The target was the phosphocarrier protein HPr.

Target sequence: MPSHQAVVTAAVGLHARPAAMFVRAVNETGLPVLIARKGISAVDARSLLQVMAADFQTGCTVELSVNEELLDGPESAAHALAALQSLGSLLESQGASQQPVGS

Starting binder sequence: SEEEAKSMKKIDKLALEVLEADEEGMEKLKKKIIKEFKKAVKKHKNPKEAKRQVRRFFKDVFGDEAAEGIEEIEEENN

Predicted complex (target, then binder):
């Protein structure tokens, strides 16, 4: 099962605009992404309501995954892993302004 | 039920409009979600999970008083 760990870095956690940006990115992948942390059942990352209700706080480590049974073939698994890594990078970018703001 | 899932999908899709809303749009978004949630409550025997999810969204986006408004909708249907 493709999976990738990332840290939630937005100061407010996965709430409000940071959560909406994340869920929009998940929906853009077209993949049935799940998000989980220690102590809770996995949540459908395609749903803003469910993600916000799960209360993923800043500093927590989450696991992003895709149910492999919903994937077709081995290239789909590699595509899913790359998408999960990109989503993890998004989560880790939301708390820091360590990069120049210009292009 | 399938109808409950449809209602929650509509509400979830509306909630993502938070990314594009200005102040006037936020007020319209709130009204649209309340309207869809009232439909879900009328169609379903026990919408506890729907209530929890919508109430949390309202708390995070619109504040505590708006979240209390979601709680009161179930009481109107008793």
């Amino acid at each position: 099962m493709p999976s990738h760990q990332a840290v939630v870095t937005a100061a407010v956690g996965l709430h409000a605009r940071p959560a909406a940006m994340f869920v929009r990115a998940v929906n853009e992948t077209g993949l049935p992404v799940l998000i989980a942390r220690k102590g809770i059942s996995a949540v459908d990352a395609r749903s803003l309501l469910q993600v916000m209700a799960a209360d993923f706080q800043t500093g927590c480590t989450v696991e992003l995954s895709v149910n492999e049974e919903l994937l077709d073939g081995p290239e789909s698994a590699a595509h899913a892993l790359a998408a999960l890594q990109s989503l993890g990078s998004l989560l880790e970018s939301q708390g820091a302004s360590q990069q120049p703001v210009g292009s | 039920s399938e109808e409950e899932a449809k209602s929650m999908k509509k509400i979830d899709k509306l909630a993502l409009e938070v990314l594009e809303a200005d102040e006037e749009g936020m007020e319209k978004l709130k009204k649209k979600i309340i309207k869809e949630f009232k439909k879900a409550v009328k169609k379903h025997k026990n919408p506890k999970e729907a209530k929890r999810q919508v109430r949390r969204f309202f708390k995070d986006v619109f504040g505590d008083e708006a979240a209390e408004g979601i709680e009161e909708i179930e009481e109107e249907n008793n």

All structures and outcomes described here were computed, and these predictions, however plausible, have not been checked by experiment.

The first mutant introduced D12L, L19I, R52Q and V54N into the starting binder, the initial parent sequence. Binder D12 had hydrogen-bonded to target S47 and the backbone of L48 and L49, while binder L19 lay against target A20, M21 and R24. Binder V54 grazed target L49, and R52 had no regular partner. Predicted binding was far weaker, and no reliable bound arrangement emerged. Leucine cannot make aspartate's side-chain hydrogen bonds, a likely cost, although the edits could not be separated.

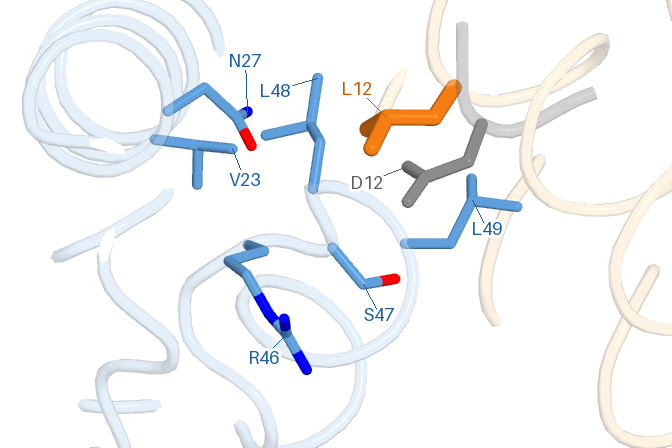
D12L overlaid on the parent pose near target S47, L48 and L49, with the old side chain gray, the new one orange and target residues blue. In every panel, a dashed line is a polar contact in that particular model; the text counts only contacts that most of the models share.

The next mutant combined D12S, L16V, R52Q and D60E. Besides the aspartate at 12, this altered binder L16, which rested on target A20, V23 and L48, and binder D60, which hydrogen-bonded to target H15 and touched M52. It came out far behind in the prediction, with its placement uncertain. Serine can hydrogen-bond but is shorter than aspartate and uncharged, and valine may have fallen short of the target's hydrophobic patch.

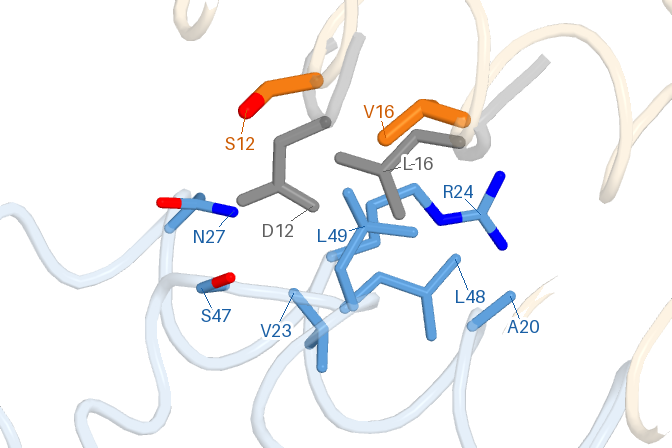
D12S and L16V overlaid on the parent pose near target V23, S47 and L48.

D12T, L16F and L19V then changed three contact residues of the binder's first helix, while R56P replaced an arginine in its third helix that formed a salt bridge with target D55. Predicted affinity decreased sharply, and the model found no convincing complex. Proline disrupts helices, and the β-branched threonine and valine suit them poorly, so the binder's fold may have suffered along with its contacts.

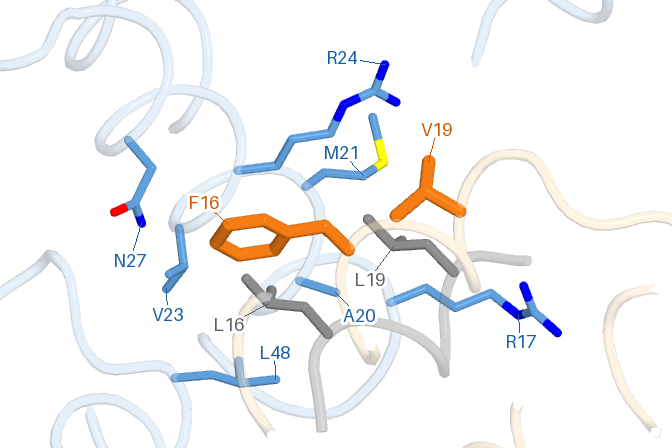
L16F and L19V beside target A20, M21, V23 and L48.

Another mutant carried L16M, L19M, D60E and E68M. The two leucines had covered the target surface around A20, binder D60 had engaged target H15, and E68 made no steady contact. This mutant was predicted to bind more tightly and became the parent sequence, with all four edits retained. Binder M16 now lay on target V23, R24 and L48. Binder M19 lay on target A16, R17 and A20, preserving a backbone hydrogen bond that L19 had made with R17. Binder E60 still bonded to target H15, and M68 stayed out of contact. Flexible, unbranched methionines may have fitted this surface better, but no single edit could be credited.

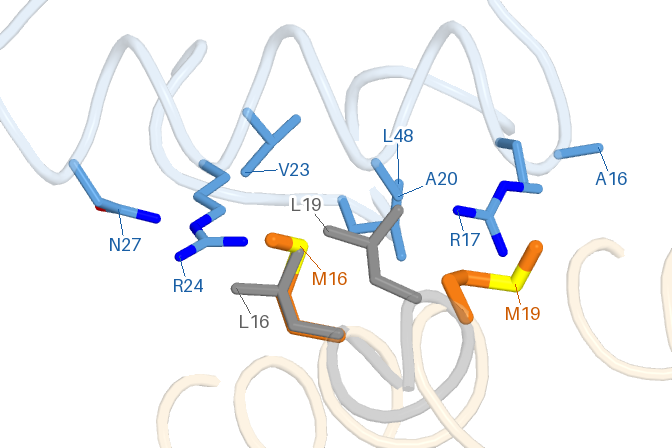
L16M and L19M beside target A16, R17, A20, V23, R24 and L48.

M19Q, R52W, R56H and E60L were made on this new parent sequence. Binder M19 had covered target A16, R17 and A20, and binder R52 had come to hydrogen-bond with the backbone of target A53. Binder R56 and E60 paired with target D55 and H15, respectively. Predicted binding was much weaker, leaving no dependable pose. The edits probably compromised several polar links while placing an amide on a largely nonpolar patch.

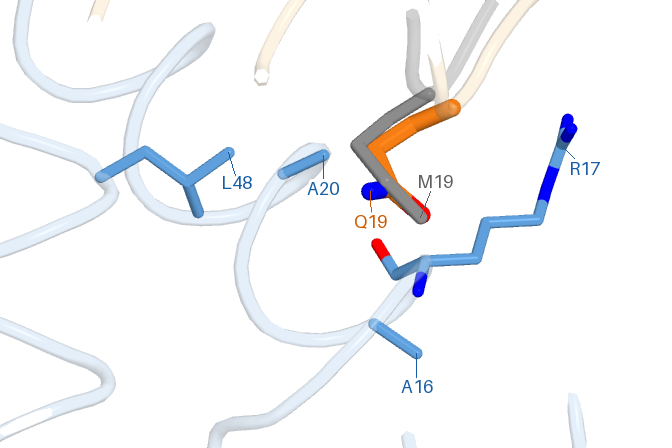
M19Q beside target A16, R17, A20 and L48.

The following mutant contained I11M, Q53F, V54A and R56H. Binder I11 and Q53 had both leaned on target L49, V54 only brushed it, and binder R56 paired with target D55. In the prediction it came out well behind, without a settled position on HPr. Reshaping the pocket around target L49 may have spoiled its fit, and histidine, shorter and mostly neutral, was unlikely to preserve the salt bridge.

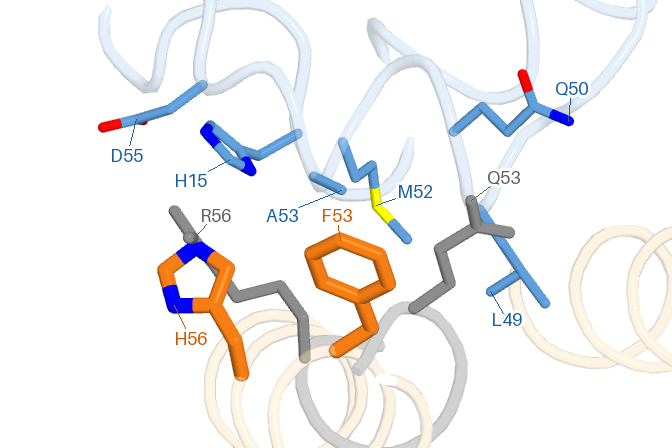
R56H and Q53F beside target L49, Q50, M52, A53 and D55.

M19E, R56S, F57Y and V61F came next. Binder F57 had sat against target L48, L49 and M52, binder M19 against target A16, R17 and A20, and binder R56 opposite target D55; V61 had no lasting contact. The mutant was predicted to bind far more weakly and could not be placed reliably. Glutamate and the tyrosine hydroxyl both brought polar groups to hydrophobic contacts, where shedding water would probably have been costly.

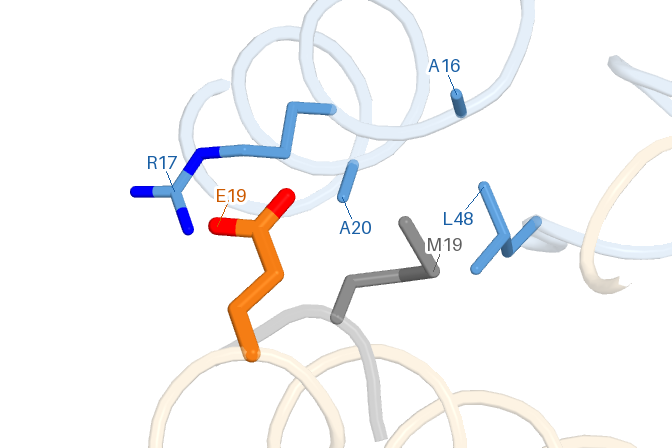
M19E overlaid on the parent pose near target A16, R17, A20 and L48.

A further mutant combined R56V, E60D, D64E and E65G. Binder R56 had supplied the salt bridge to target D55, and binder E60 had contacted target H15 and M52. The other two residues, in the fourth helix, did not regularly meet HPr. Predicted affinity increased, and all four edits passed into the parent sequence. Binder V56 nestled against target M52 and A53, binder Q53 also reached target A53, and the restored D60 kept the bond to target H15. Binder E64 and G65 made no steady contacts. The salt bridge thus appeared dispensable, perhaps because compact nonpolar packing compensated for it, though valine's contribution was not isolated.

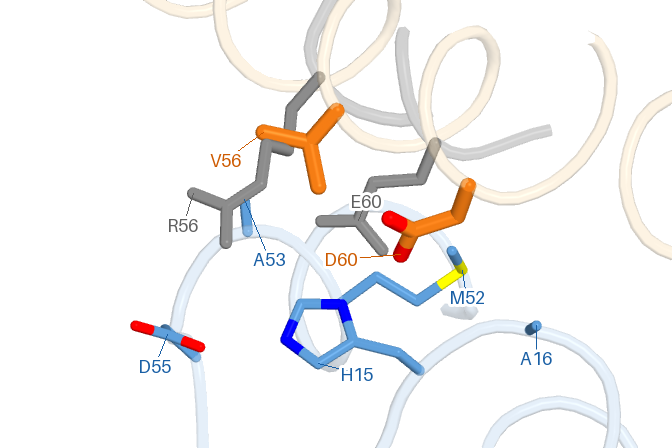
E60D and R56V beside target H15, M52, A53 and D55.

M8L, R52F, Q53W and F57L were then applied. Binder M8 had skimmed target L49, and binder R52 had bonded to the backbone of target A53. Binder Q53 touched target L49, Q50 and A53, and binder F57 covered target L48, L49 and M52. Predicted binding was considerably weaker. Binder L8 and W53 kept their predecessors' partners, but F52 touched target A53 without a hydrogen bond, and binder L57 no longer reached target L48. These losses may have outweighed new packing of binder D12 on target L48 and binder M16 on target A20.

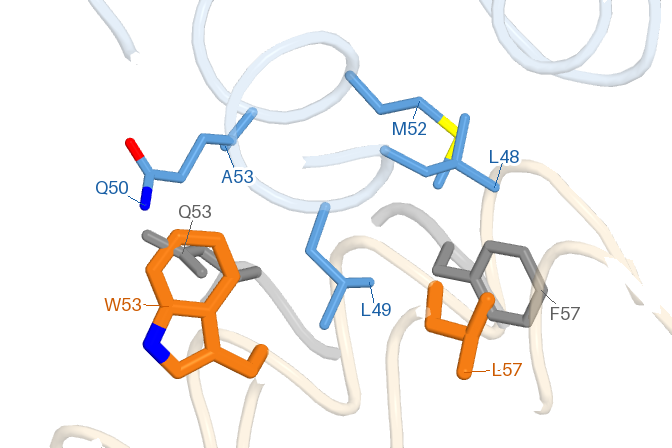
Q53W and F57L beside target L48, L49, Q50, M52 and A53.

The next edits were M19K, E20Q, V56Y and D60M. Binder E20 had formed a salt bridge with target R24, binder D60 had bonded to target H15, and binder M19 and V56 had packed near target A20 and M52, respectively. This mutant fell far behind in the prediction, and its binding mode was unresolved. Removing two acids and adding a lysine probably suited the target face bearing R17 and R24 poorly, and tyrosine may have crowded the valine's site.

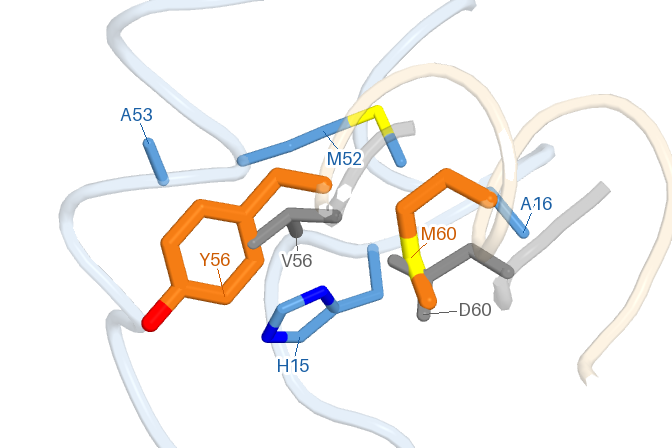
D60M and V56Y overlaid on the parent pose near target H15, M52 and A53.

Another mutant joined M16L, V56R and D60E with F37Y, at a second-helix position lacking steady contacts. Binder M16 had touched target V23, R24 and L48, binder V56 target M52 and A53, and binder D60 target H15 and M52. It was predicted to bind more weakly. Binder L16 packed on target A20, V23 and L48, with a backbone hydrogen bond to R24. Binder R56 regained target D55 but gave up valine's packing, E60 kept the aspartate's partners, and Y37 stayed clear. Binder M19 also lost target R17. Packing may have mattered more here than the added polar links.

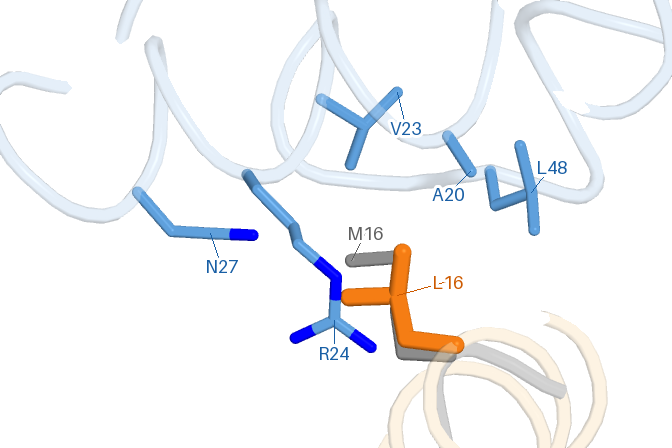
M16L beside target A20, V23, R24 and L48.

M16L and V56R were also combined with F58M and I70L. The first pair again replaced residues lying on target V23 and M52, respectively, whereas binder F58 and I70 had no consistent target partners. Predicted affinity decreased greatly. Binder L16 touched target V23 and L48 and made the backbone bond to R24, while binder R56 touched target H15 and A53 and paired with D55. Positions 58 and 70 remained out of contact. The contacts did not explain so large a drop; altered packing within the binder was one possibility.

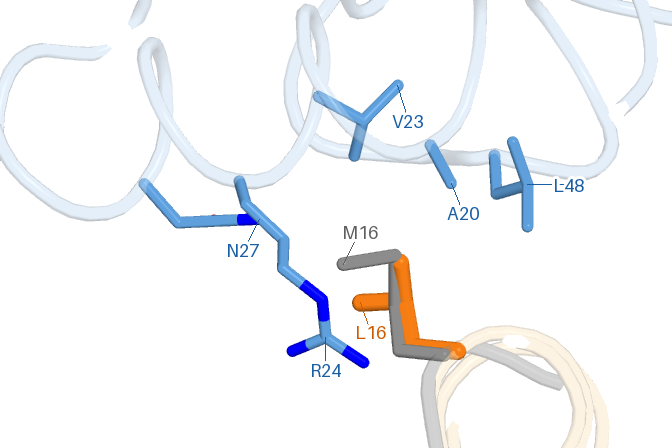
M16L beside target V23, R24 and L48.

D12E, E20D, R52Y and V54L followed. Binder D12 had bonded to the target's S47–L49 segment, binder E20 to target R24, and binder R52 to the backbone of target A53, while V54 lay at the fringe of target L49. Predicted binding was far weaker, with no trustworthy pose. Both acids kept their charge but changed length, suggesting that exact reach mattered, although the other edits could also have been responsible.

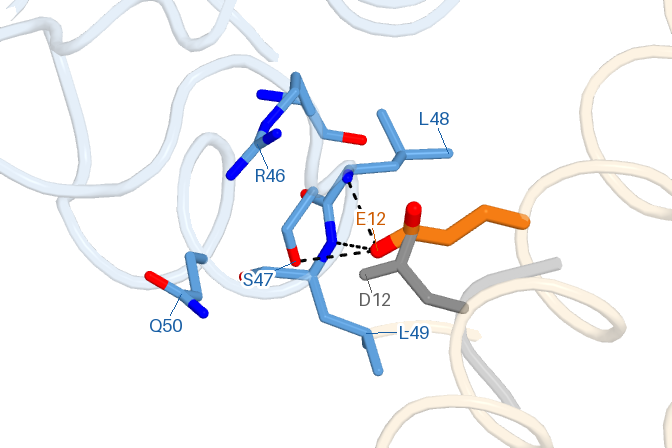
D12E beside target S47, L48 and L49.

The next mutant carried D12F, M19W, R52Q and Q53K. It replaced the binder's partner for target S47, the methionine over target A16, R17 and A20, and two residues meeting target A53. The prediction put it far behind and gave no credible complex. Phenylalanine could not supply aspartate's hydrogen bonds, and tryptophan may have been too bulky for the methionine's place.

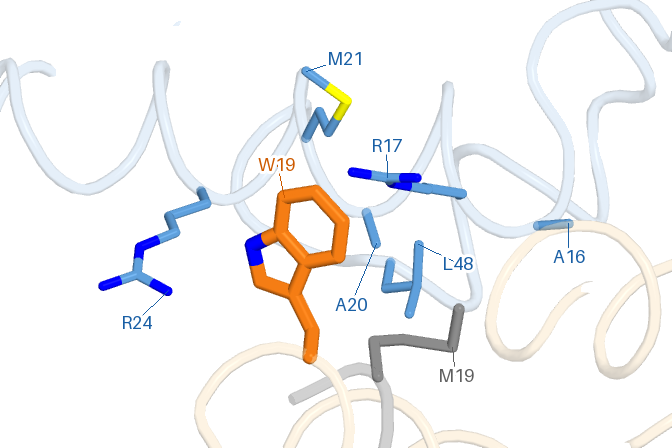
M19W beside target A16, R17 and A20.

E3D, M16L, D60E and M68E were tried together. Binder M16 had rested on target V23, R24 and L48, and binder D60 on target H15 and M52; E3 and M68 had no steady partners. The mutant was predicted to bind much more weakly. Binder L16 exchanged target R24 for A20, E60 retained its partners, and D3 and E68 stayed out of contact. Binder F37 gained target L49, but binder D12, M19 and Q53 lost packing on target L49, R17 and A53, respectively. This scattered loosening suggested a shifted fit, with no clear single cause.

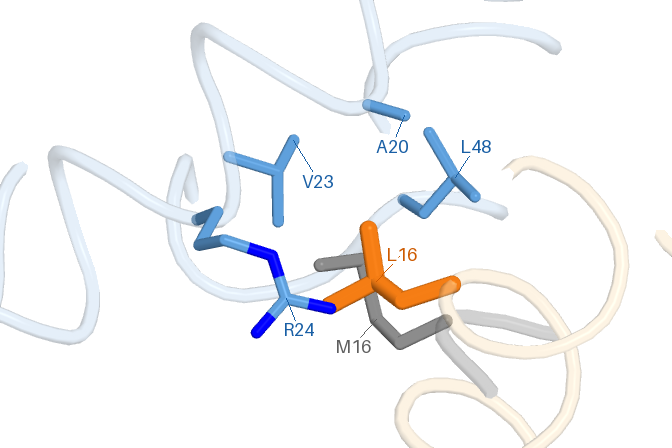
M16L beside target A20, V23, R24 and L48.

D12N and D60E, at the residues bonding to target S47 and H15, were next paired with H44F and E76A, at binder loop positions without regular contacts. Predicted affinity dropped steeply, and the binder's placement became uncertain. Since E60 had been tolerated in an earlier parent sequence, D12N was the stronger suspect. Asparagine resembles aspartate in shape but exchanges a charged hydrogen-bond acceptor for a neutral donor, probably a poor match for backbone NH groups.

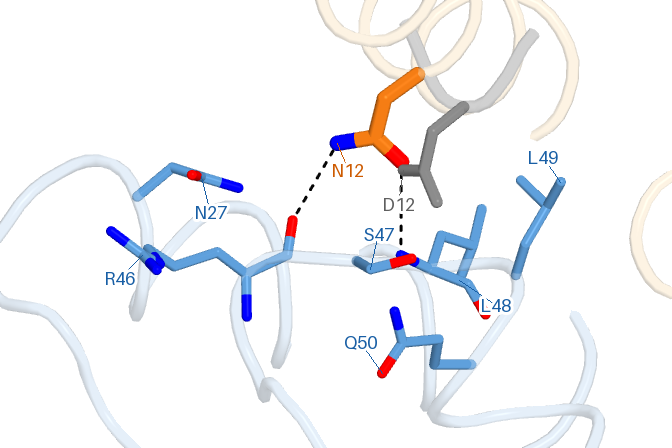
D12N beside target S47, L48 and L49.

D12N appeared again with A15D, E20D and F57N. Binder A15 had lightly touched target L48 and L49, binder F57 had covered both along with M52, and the two acids had bonded to target S47 and R24. This mutant also came out far behind in the prediction, lacking a well-defined pose. Besides disturbing both acids, it put polar side chains against the target's leucines, which probably undermined the hydrophobic center of the interface.

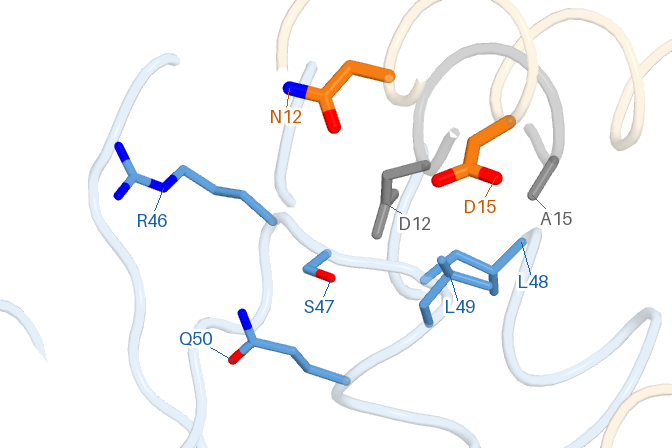
D12N and A15D overlaid on the parent pose near target S47, L48 and L49.

M8F, M16Y, E20K and D60S made up another mutant. Binder M8 had grazed target L49, binder M16 had lain on target V23, R24 and L48, and binder E20 and D60 had paired with target R24 and H15. Predicted binding was much weaker, and no bound position could be trusted. Lysine was likely to repel target R24, serine may have been too short to reach H15, and the aromatic rings may have added crowding.

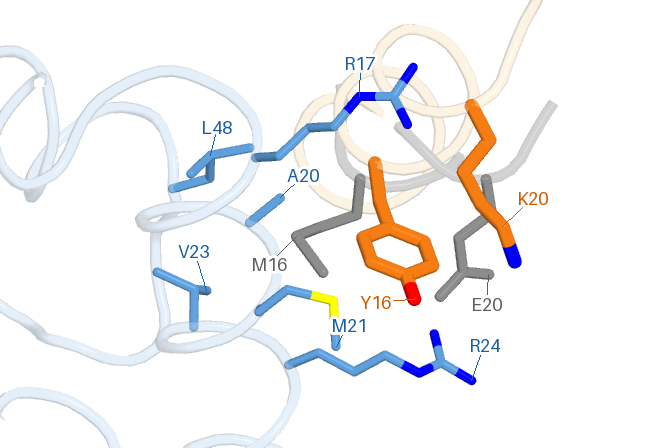
M16Y and E20K beside target A20, V23, R24 and L48.

The best design overall was therefore the parent sequence established by R56V, E60D, D64E and E65G. It differed from the starting binder by L16M, L19M, R56V, D64E, E65G and E68M, had a confidently modelled interface, and was predicted to bind more tightly.

Final binder sequence: SEEEAKSMKKIDKLAMEVMEADEEGMEKLKKKIIKEFKKAVKKHKNPKEAKRQVRVFFKDVFGEGAAMGIEEIEEENN

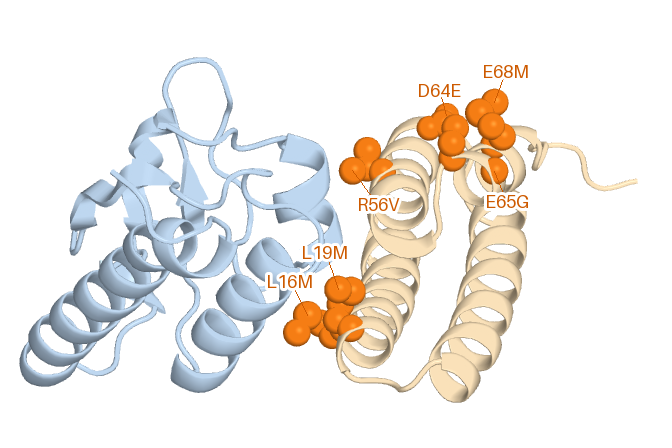
The final complex, with the target pale blue, the binder pale orange and side chains that differ from the start as orange spheres.

Because edits always came in groups, the preferences at individual positions remained inferences. The predictions favored close nonpolar packing around target L48, L49 and M52, supplied by binder I11 and the aromatic F57, with compact V56 against target M52 and A53. They favored flexible methionines at binder positions 16 and 19, covering the target from A16 to R24. Binder Q53 and R52 completed this edge at target A53, the arginine through a hydrogen bond to its backbone.

Around that packing, the predictions favored precisely placed acids: aspartate at binder position 12 for the target's S47–L49 segment, glutamate at 20 for target R24, and aspartate or glutamate at 60 for target H15. A salt bridge to target D55 appeared unnecessary. They disfavored mutants that replaced D12, even conservatively, shortened or neutralized E20 or reversed its charge, or removed the acid at 60. They also disfavored those with polar or bulky groups at binder position 19, aromatic rings at 16, smaller or more polar residues at 57, or proline in the third helix.